# Nanobody design against a YlxR domain-containing protein

Target, a YlxR domain-containing protein from Bacillota: MKKTRKIPQRKCVGCGEQKSKFDLIRVVKTKENQIFIDRTGKLNGRGAYLCDDLNCLEKAIKTKALNRSFEMEIDEKTYENLREEIHK

Starting nanobody (VHH): QLQLVESGGGLVQPGGSLRLSCEASGFAVSDYTMYWYRQAPGKQRELVAFITISGKAKYADSVKGRFTISRDNAKNTVYLQMNSLRPEDTAIYYCVTKRISGGTFTEYWGKGTPVTVSS

Predicted starting complex, target first:
Amino acid sequence: MKKTRKIPQRKCVGCGEQKSKFDLIRVVKTKENQIFIDRTGKLNGRGAYLCDDLNCLEKAIKTKALNRSFEMEIDEKTYENLREEIHK
Amino acid sequence: QLQLVESGGGLVQPGGSLRLSCEASGFAVSDYTMYWYRQAPGKQRELVAFITISGKAKYADSVKGRFTISRDNAKNTVYLQMNSLRPEDTAIYYCVTKRISGGTFTEYWGKGTPVTVSS
């Protein structure tokens, strides 16, 4: 029996390219309106995907892609936390 | 008024070094992420490096190991030390900061300092 699985594709909200979700980082908004990089896959909430790339994060910030995905205004502190976390 | 003034650009041979400076006024460089961007003729602007509020440095892959971003809070200045320069590093280099206030995103750009790497 073959054990072939098709890996779901997601679009990077920064550059717009579709990639395997395992090639992207997930940013999640929790029910408490907190925004984190979800490294575990366990966080419940609305997710957005980014390349693990400084340019993709900065483009998503500039275009307000995360604000649209999360339906909220995202403050400077939250963006600074994301900047600290990218490329970890 | 918020201002960013770059300096230190010039003509240099491949393999050479330059240190760019960005002097800020109207805000403290320690209060915001500070960026270096560059734009080569006929190309789009690209992110080179940034230094976060906590002082963590991040680099584009094309410059890792050759460029170092740093800041001097007492002089309110950000630096880009560029070593092992290559012709493809030829560009106008811009100091940038970004602010989000009340949901409004604003970018502040310096005038730029040109760097030419040529034999």

The site is mostly helical and rich in charged side chains. The binder's CDR1 and CDR2 hydrogen-bond to target Glu58, Glu80, Arg83 and Glu84, while binder Leu47 and Phe50 cover target Leu54. CDR3 lies against target Ile61, Lys62 and Tyr79.

Residues are numbered sequentially along each chain, without an antibody numbering scheme. All structures and binding effects described here are computed, and none is measured.

## Round 1: F105A

In the presence of F105A, predicted binding to the target appears greatly diminished. Binder Phe105, in CDR3, rests against target Ile61 and Lys62, whereas the alanine variant has no reliable bound pose. A methyl group probably cannot cover the nonpolar surface that the isoleucine and the lysine's carbon chain offer to a ring. The starting design remains the current lead.

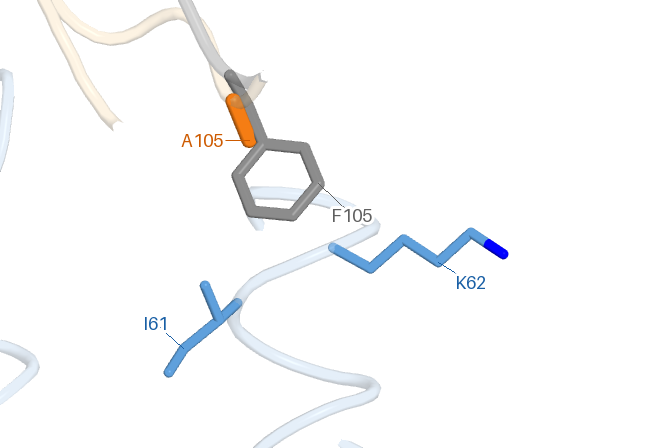
F105A beside target Ile61 and Lys62, with the old side chain in gray, the new one in orange and target residues in blue. Only one of the repeated predictions is pictured each time, with dashes for its possible hydrogen bonds; some don't hold up in repeat predictions, and the text doesn't count them.

## Round 2: F50R

Consider F50R. Relative to the current lead, modelled affinity is sharply lowered. Binder Phe50, in CDR2, lies on target Leu54 and Arg83, and with arginine there the binder cannot be placed with confidence. Losing aromatic cover for the leucine and bringing a positive charge toward the target's arginine could both contribute. Phenylalanine stays.

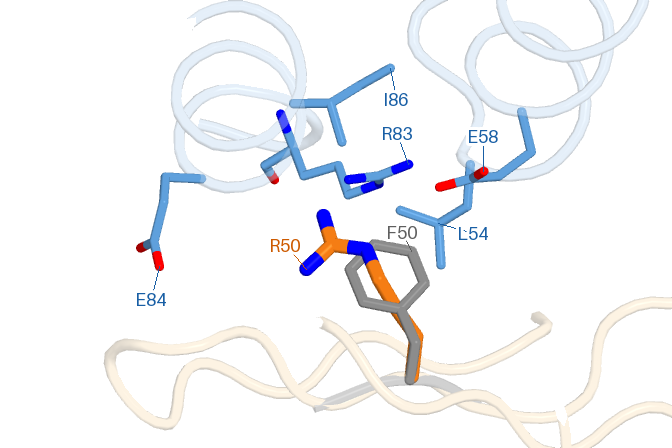
F50R overlaid on the earlier design's pose, near target Leu54, Glu58 and Arg83.

## Round 3: I53Y

Calculations indicate that I53Y favors complex formation. In CDR2, binder Ile53 touches target Glu80 and hydrogen-bonds to it through the backbone. Tyrosine lacks that bond but spans target Glu80 and Glu84 and hydrogen-bonds to Asn81. A broad ring with a polar tip seems to suit this polar helix face.

Elsewhere, binder Thr33 gains a backbone hydrogen bond to target Glu80, binder Tyr35 meets target Leu54, and binder Lys58 moves from target Leu54 and Ile86 to His87. I53Y is carried forward.

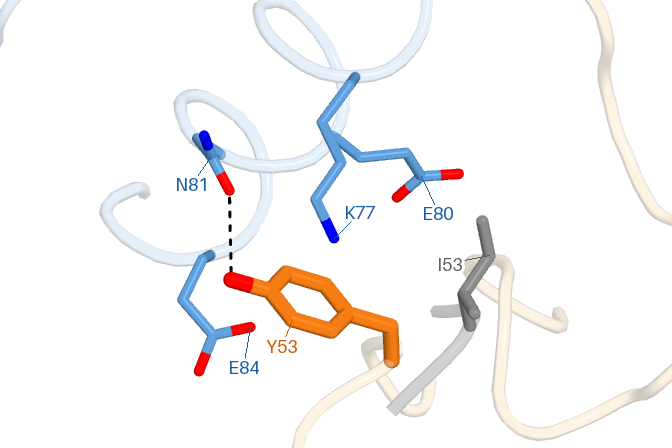
I53Y with target Lys77, Glu80, Asn81 and Glu84.

## Round 4: S101T and F105Y

With S101T and F105Y on the binder, predicted affinity increases relative to the current lead. Neither serine nor threonine at CDR3 position 101 makes lasting contact with the target, and binder Tyr105 keeps the phenylalanine's packing against target Ile61 and Lys62. Binder Arg99 now touches target Glu76, while binder Arg45 comes near the like charge of target Lys62.

These contacts do not clearly explain the gain, and neither replacement can be credited alone. Both join the current lead.

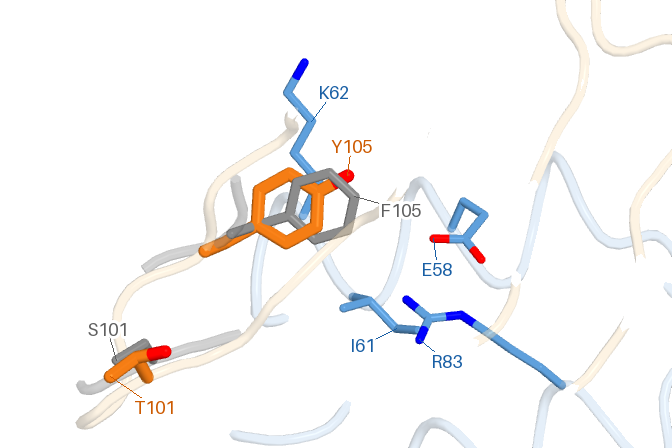
S101T and F105Y with target Glu58, Ile61, Lys62 and Arg83.

## Round 5: Y35D and K58E

As far as predicted binding goes, the pairing of Y35D and K58E is strongly detrimental. Binder Tyr35, in CDR1, sits against target Leu54 and Glu58 and hydrogen-bonds to Glu58 and Arg83. Binder Lys58, in CDR2, touches target His87.

The variant yields no dependable complex. Aspartate is probably too short to do the tyrosine's work, and both replacements add negative charge facing a glutamate-rich site, but their effects cannot be separated. Neither is kept.

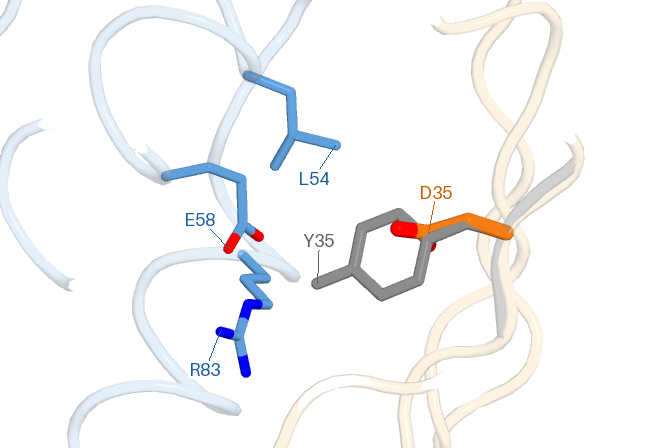
Y35D overlaid on the earlier design's pose, with target Leu54, Glu58 and Arg83.

## Round 6: Y35H and Y105R

The variant with Y35H and Y105R is expected to bind the target far worse. Its placement is too uncertain to assign new contacts. Histidine may fall short of target Glu58 and Arg83, the hydrogen-bond partners of binder Tyr35. Arginine, in turn, replaces the ring on target Ile61 and Lys62 with a charge that the lysine could repel. Either or both may be responsible, and the current lead keeps its tyrosines.

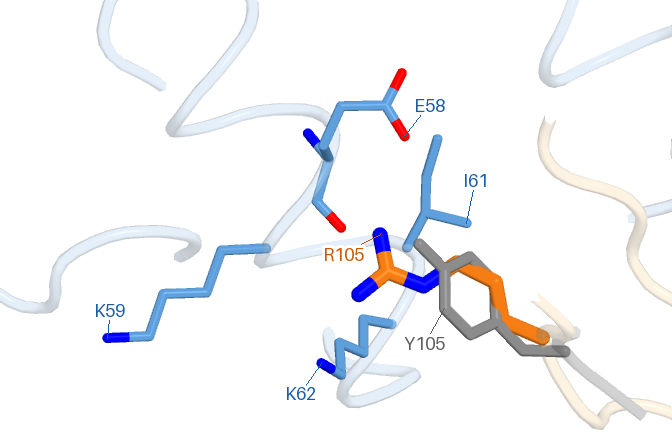
Y105R overlaid on the earlier design's pose, with target Glu58, Lys59, Ile61 and Lys62.

## Round 7: Y105N

In the presence of Y105N, modelled binding appears diminished. Asparagine gives up the ring's packing against target Ile61 and Lys62 and instead hydrogen-bonds to the Ile61 backbone. Binder Tyr32 also gains a hydrogen bond to target Glu76. These polar contacts apparently do not repay the lost nonpolar cover, and the replacement is dropped.

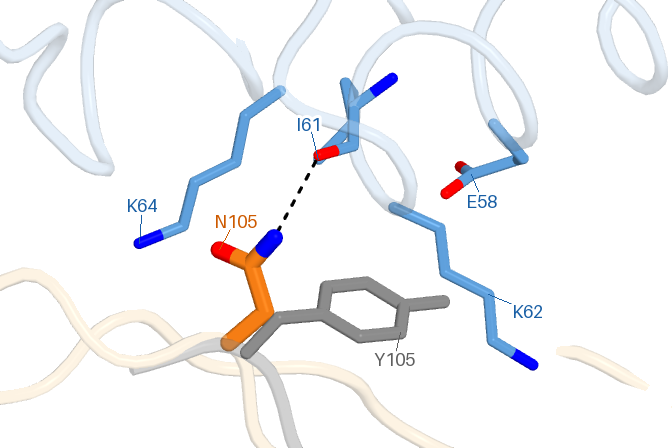
Y105N with target Glu58, Ile61, Lys62 and Lys64.

## Round 8: S54G

Consider S54G. Compared with the current lead, computed affinity is lowered. The hydroxyl of binder Ser54, in CDR2, hydrogen-bonds to target Glu84, while glycine does so only through its backbone. The hydroxyl may be the better partner for the carboxylate, and glycine may also loosen the loop. Serine stays.

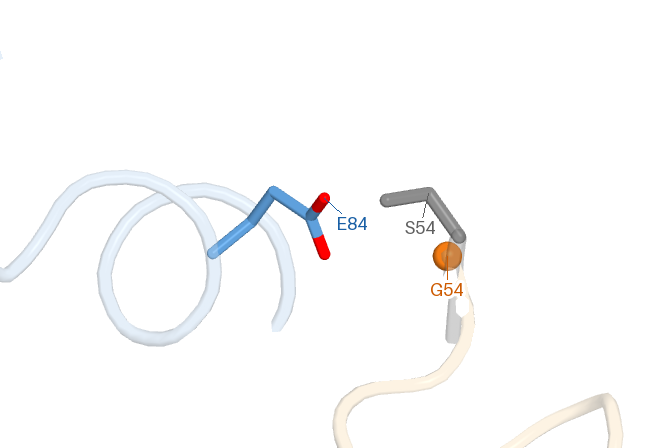
S54G beside target Glu84.

## Round 9: I100Y

Calculations indicate that I100Y favors formation of the complex. Binder Ile100, in CDR3, lies against target Glu76 and Tyr79, with a backbone hydrogen bond to Glu76. Tyrosine preserves that bond and the Tyr79 contact, extends its packing to target Lys64 and Glu73, and hydrogen-bonds to target Asn67 and Glu73.

The longer side chain seems to reach polar partners that isoleucine cannot use. The close approach of binder Arg45 to target Lys62 also disappears. I100Y joins the current lead.

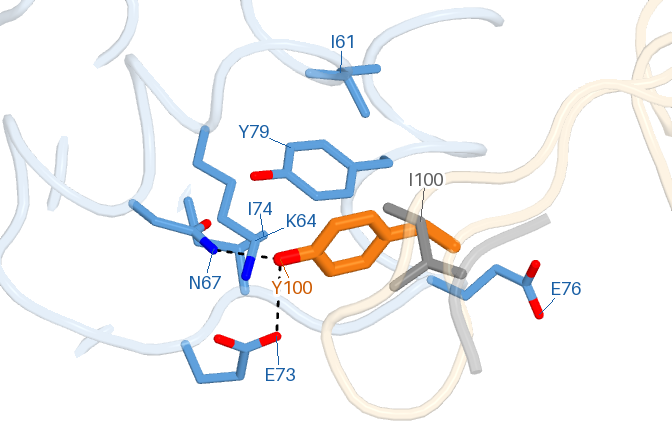
I100Y among target Lys64, Asn67, Glu73, Glu76 and Tyr79.

## Round 10: S54T

With S54T on the binder, predicted affinity roughly matches that of the current lead. Threonine keeps the serine's hydrogen bond to target Glu84 and adds packing there, while binder Lys56 trades its packing on that glutamate for a hydrogen bond to its backbone. Binder Tyr53 picks up target Lys77, and binder Gly103 loses a backbone hydrogen bond to target Glu73.

Either small hydroxyl side chain seems to serve. The current lead retains serine.

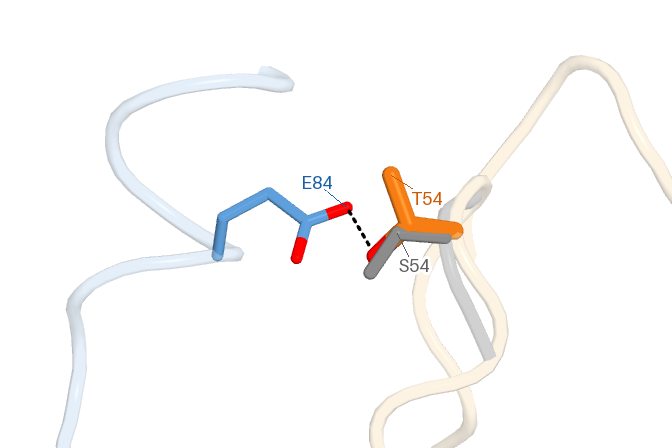
S54T beside target Glu84.

## Round 11: V29I

As far as modelled binding goes, V29I is essentially neutral. Neither side chain at this CDR1 position engages the target consistently, which probably explains the tolerance. Around target Glu84, binder Ser54 gains a backbone hydrogen bond and binder Lys56 loses its packing. The replacement is not adopted.

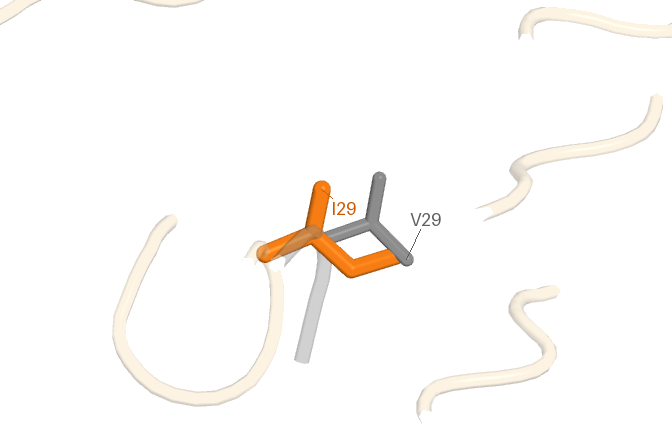
V29I, with no target residue close enough to be drawn.

## Round 12: K98Y

The K98Y variant is predicted to bind the target worse. Binder Lys98, in CDR3, rests against target Glu58, and so does tyrosine. New contacts join binder Tyr37 to target Asn55, binder Phe50 to target Lys88, and binder Tyr105 to target Glu58, while binder Gly103 loses its bond to target Glu73.

Removing a positive charge beside the glutamate may outweigh those additions, although the salt bridge seen there in the starting design is absent from the current lead. Lysine stays.

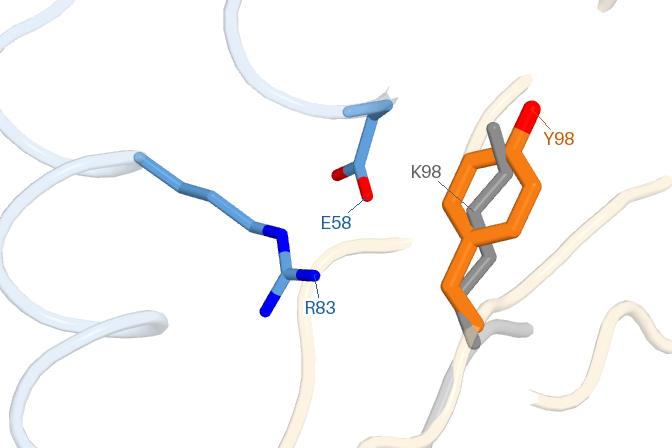
K98Y with target Glu58 and Arg83.

## Round 13: Y53I

In the presence of Y53I, computed binding appears diminished. The restored isoleucine still touches target Glu80 but loses the ring's contact with target Glu84 and the hydrogen bond to Asn81. A new backbone bond from binder Ser54 to target Glu84 apparently does not compensate. This agrees with round 3, and the current lead keeps Tyr53.

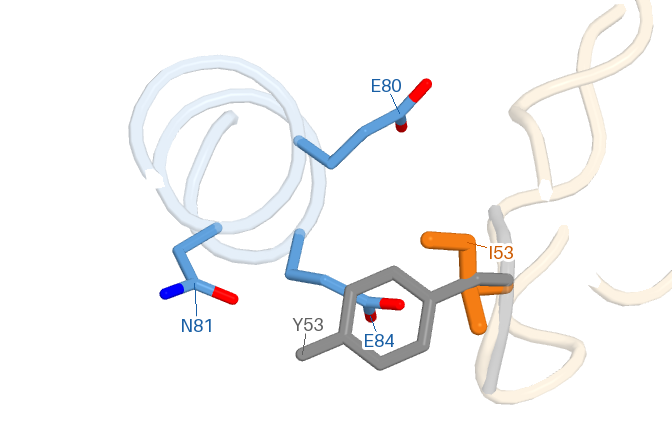
Y53I with target Glu80, Asn81 and Glu84.

## Round 14: Y105D

Consider Y105D. Relative to the current lead, predicted affinity is greatly lowered. Aspartate abandons the packing on target Ile61 and Lys62 for a salt bridge with target Lys64, and binder Glu107 pairs with target Lys62. Binder Tyr100 gains contacts with those lysines but loses its hydrogen bonds to target Asn67 and Glu73, and binder Lys98 leaves target Glu58.

Charge pairing seems a poor substitute for the ring, which may also help position the rest of CDR3. Tyrosine stays.

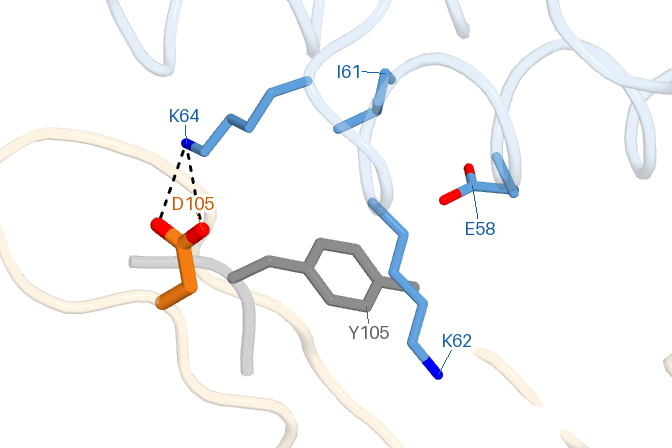
Y105D with target Glu58, Ile61, Lys62 and Lys64.

## Round 15: K98L and Y100F

Calculations indicate that K98L and Y100F together disfavor complex formation. Binder Leu98 still touches target Glu58, but carries no charge. Binder Phe100 keeps target Tyr79 and the backbone bond to Glu76 and picks up Ile61, while losing target Lys64, Asn67 and Glu73.

Elsewhere, target Glu58 gains a hydrogen bond from binder Tyr105 and loses packing from binder Tyr35. Binder Glu107 pairs with target Lys62, and binder Gly103 releases target Glu73. The missing hydroxyl and the missing charge are both plausible causes, and neither is isolated. Both replacements are dropped.

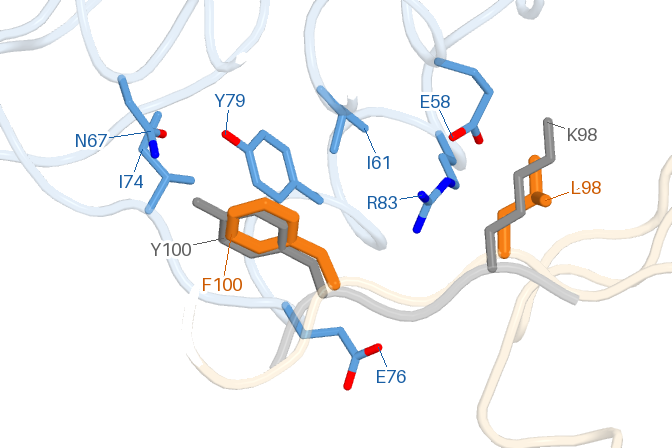
K98L and Y100F with target Glu58, Ile61, Asn67, Glu76 and Tyr79.

## Round 16: K56Y

With K56Y on the binder, expected affinity decreases steeply relative to the current lead. Binder Lys56, in CDR2, lies along target Glu84, and the tyrosine variant gives no trustworthy bound arrangement. A flexible, positive side chain may suit the glutamate better than a bulky ring, though this modest contact does not explain the size of the loss. Lysine stays.

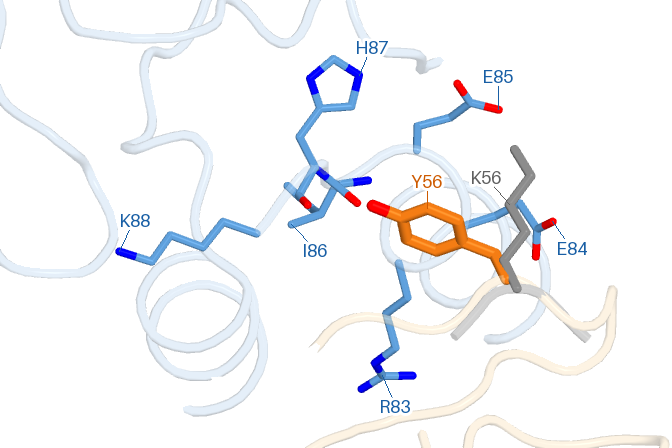
K56Y overlaid on the earlier design's pose, with target Arg83 through Lys88.

## The design with I53Y, I100Y, S101T and F105Y

The best design overall is the lead established in round 9: QLQLVESGGGLVQPGGSLRLSCEASGFAVSDYTMYWYRQAPGKQRELVAFITYSGKAKYADSVKGRFTISRDNAKNTVYLQMNSLRPEDTAIYYCVTKRYTGGTYTEYWGKGTPVTVSS

It is predicted to bind far better than the starting nanobody, and its interface is modelled with confidence.

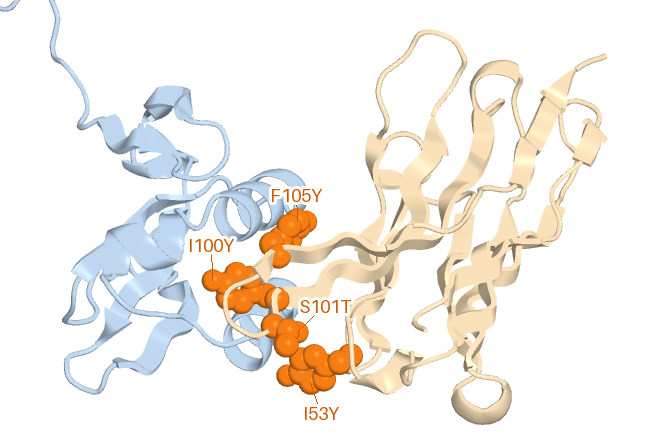
The whole final complex, with the target in pale blue, the binder in pale orange and the side chains changed by I53Y, I100Y, S101T and F105Y as orange spheres.

## What this target wants from a binder

The predictions favor aromatic side chains that lie along the target's surface, with hydroxyls where polar partners are within reach. Binder position 105 calls for a ring over target Ile61 and Lys62, and both phenylalanine and tyrosine serve. Tyrosine is preferred to isoleucine at binder position 53, where it reaches target Asn81, and at position 100, where it reaches target Asn67 and Glu73.

Facing target Glu84, the models favor serine or threonine at binder position 54 and lysine at 56. They also favor binder Lys98 beside target Glu58, and binder Phe50 over target Leu54. Binder Tyr35 looks worth preserving, although it is only ever replaced alongside another residue. Binder Thr33 and Thr52 hydrogen-bond to target Glu80 and Glu84 respectively but remain untested, while binder position 29 tolerates isoleucine.

The predictions argue against shrinking or charging the interface rings, removing the hydroxyl at binder position 54, or exchanging binder Lys56 or Lys98 for tyrosine. At binder position 105 in particular, a new hydrogen bond or salt bridge is not expected to make up for lost aromatic packing.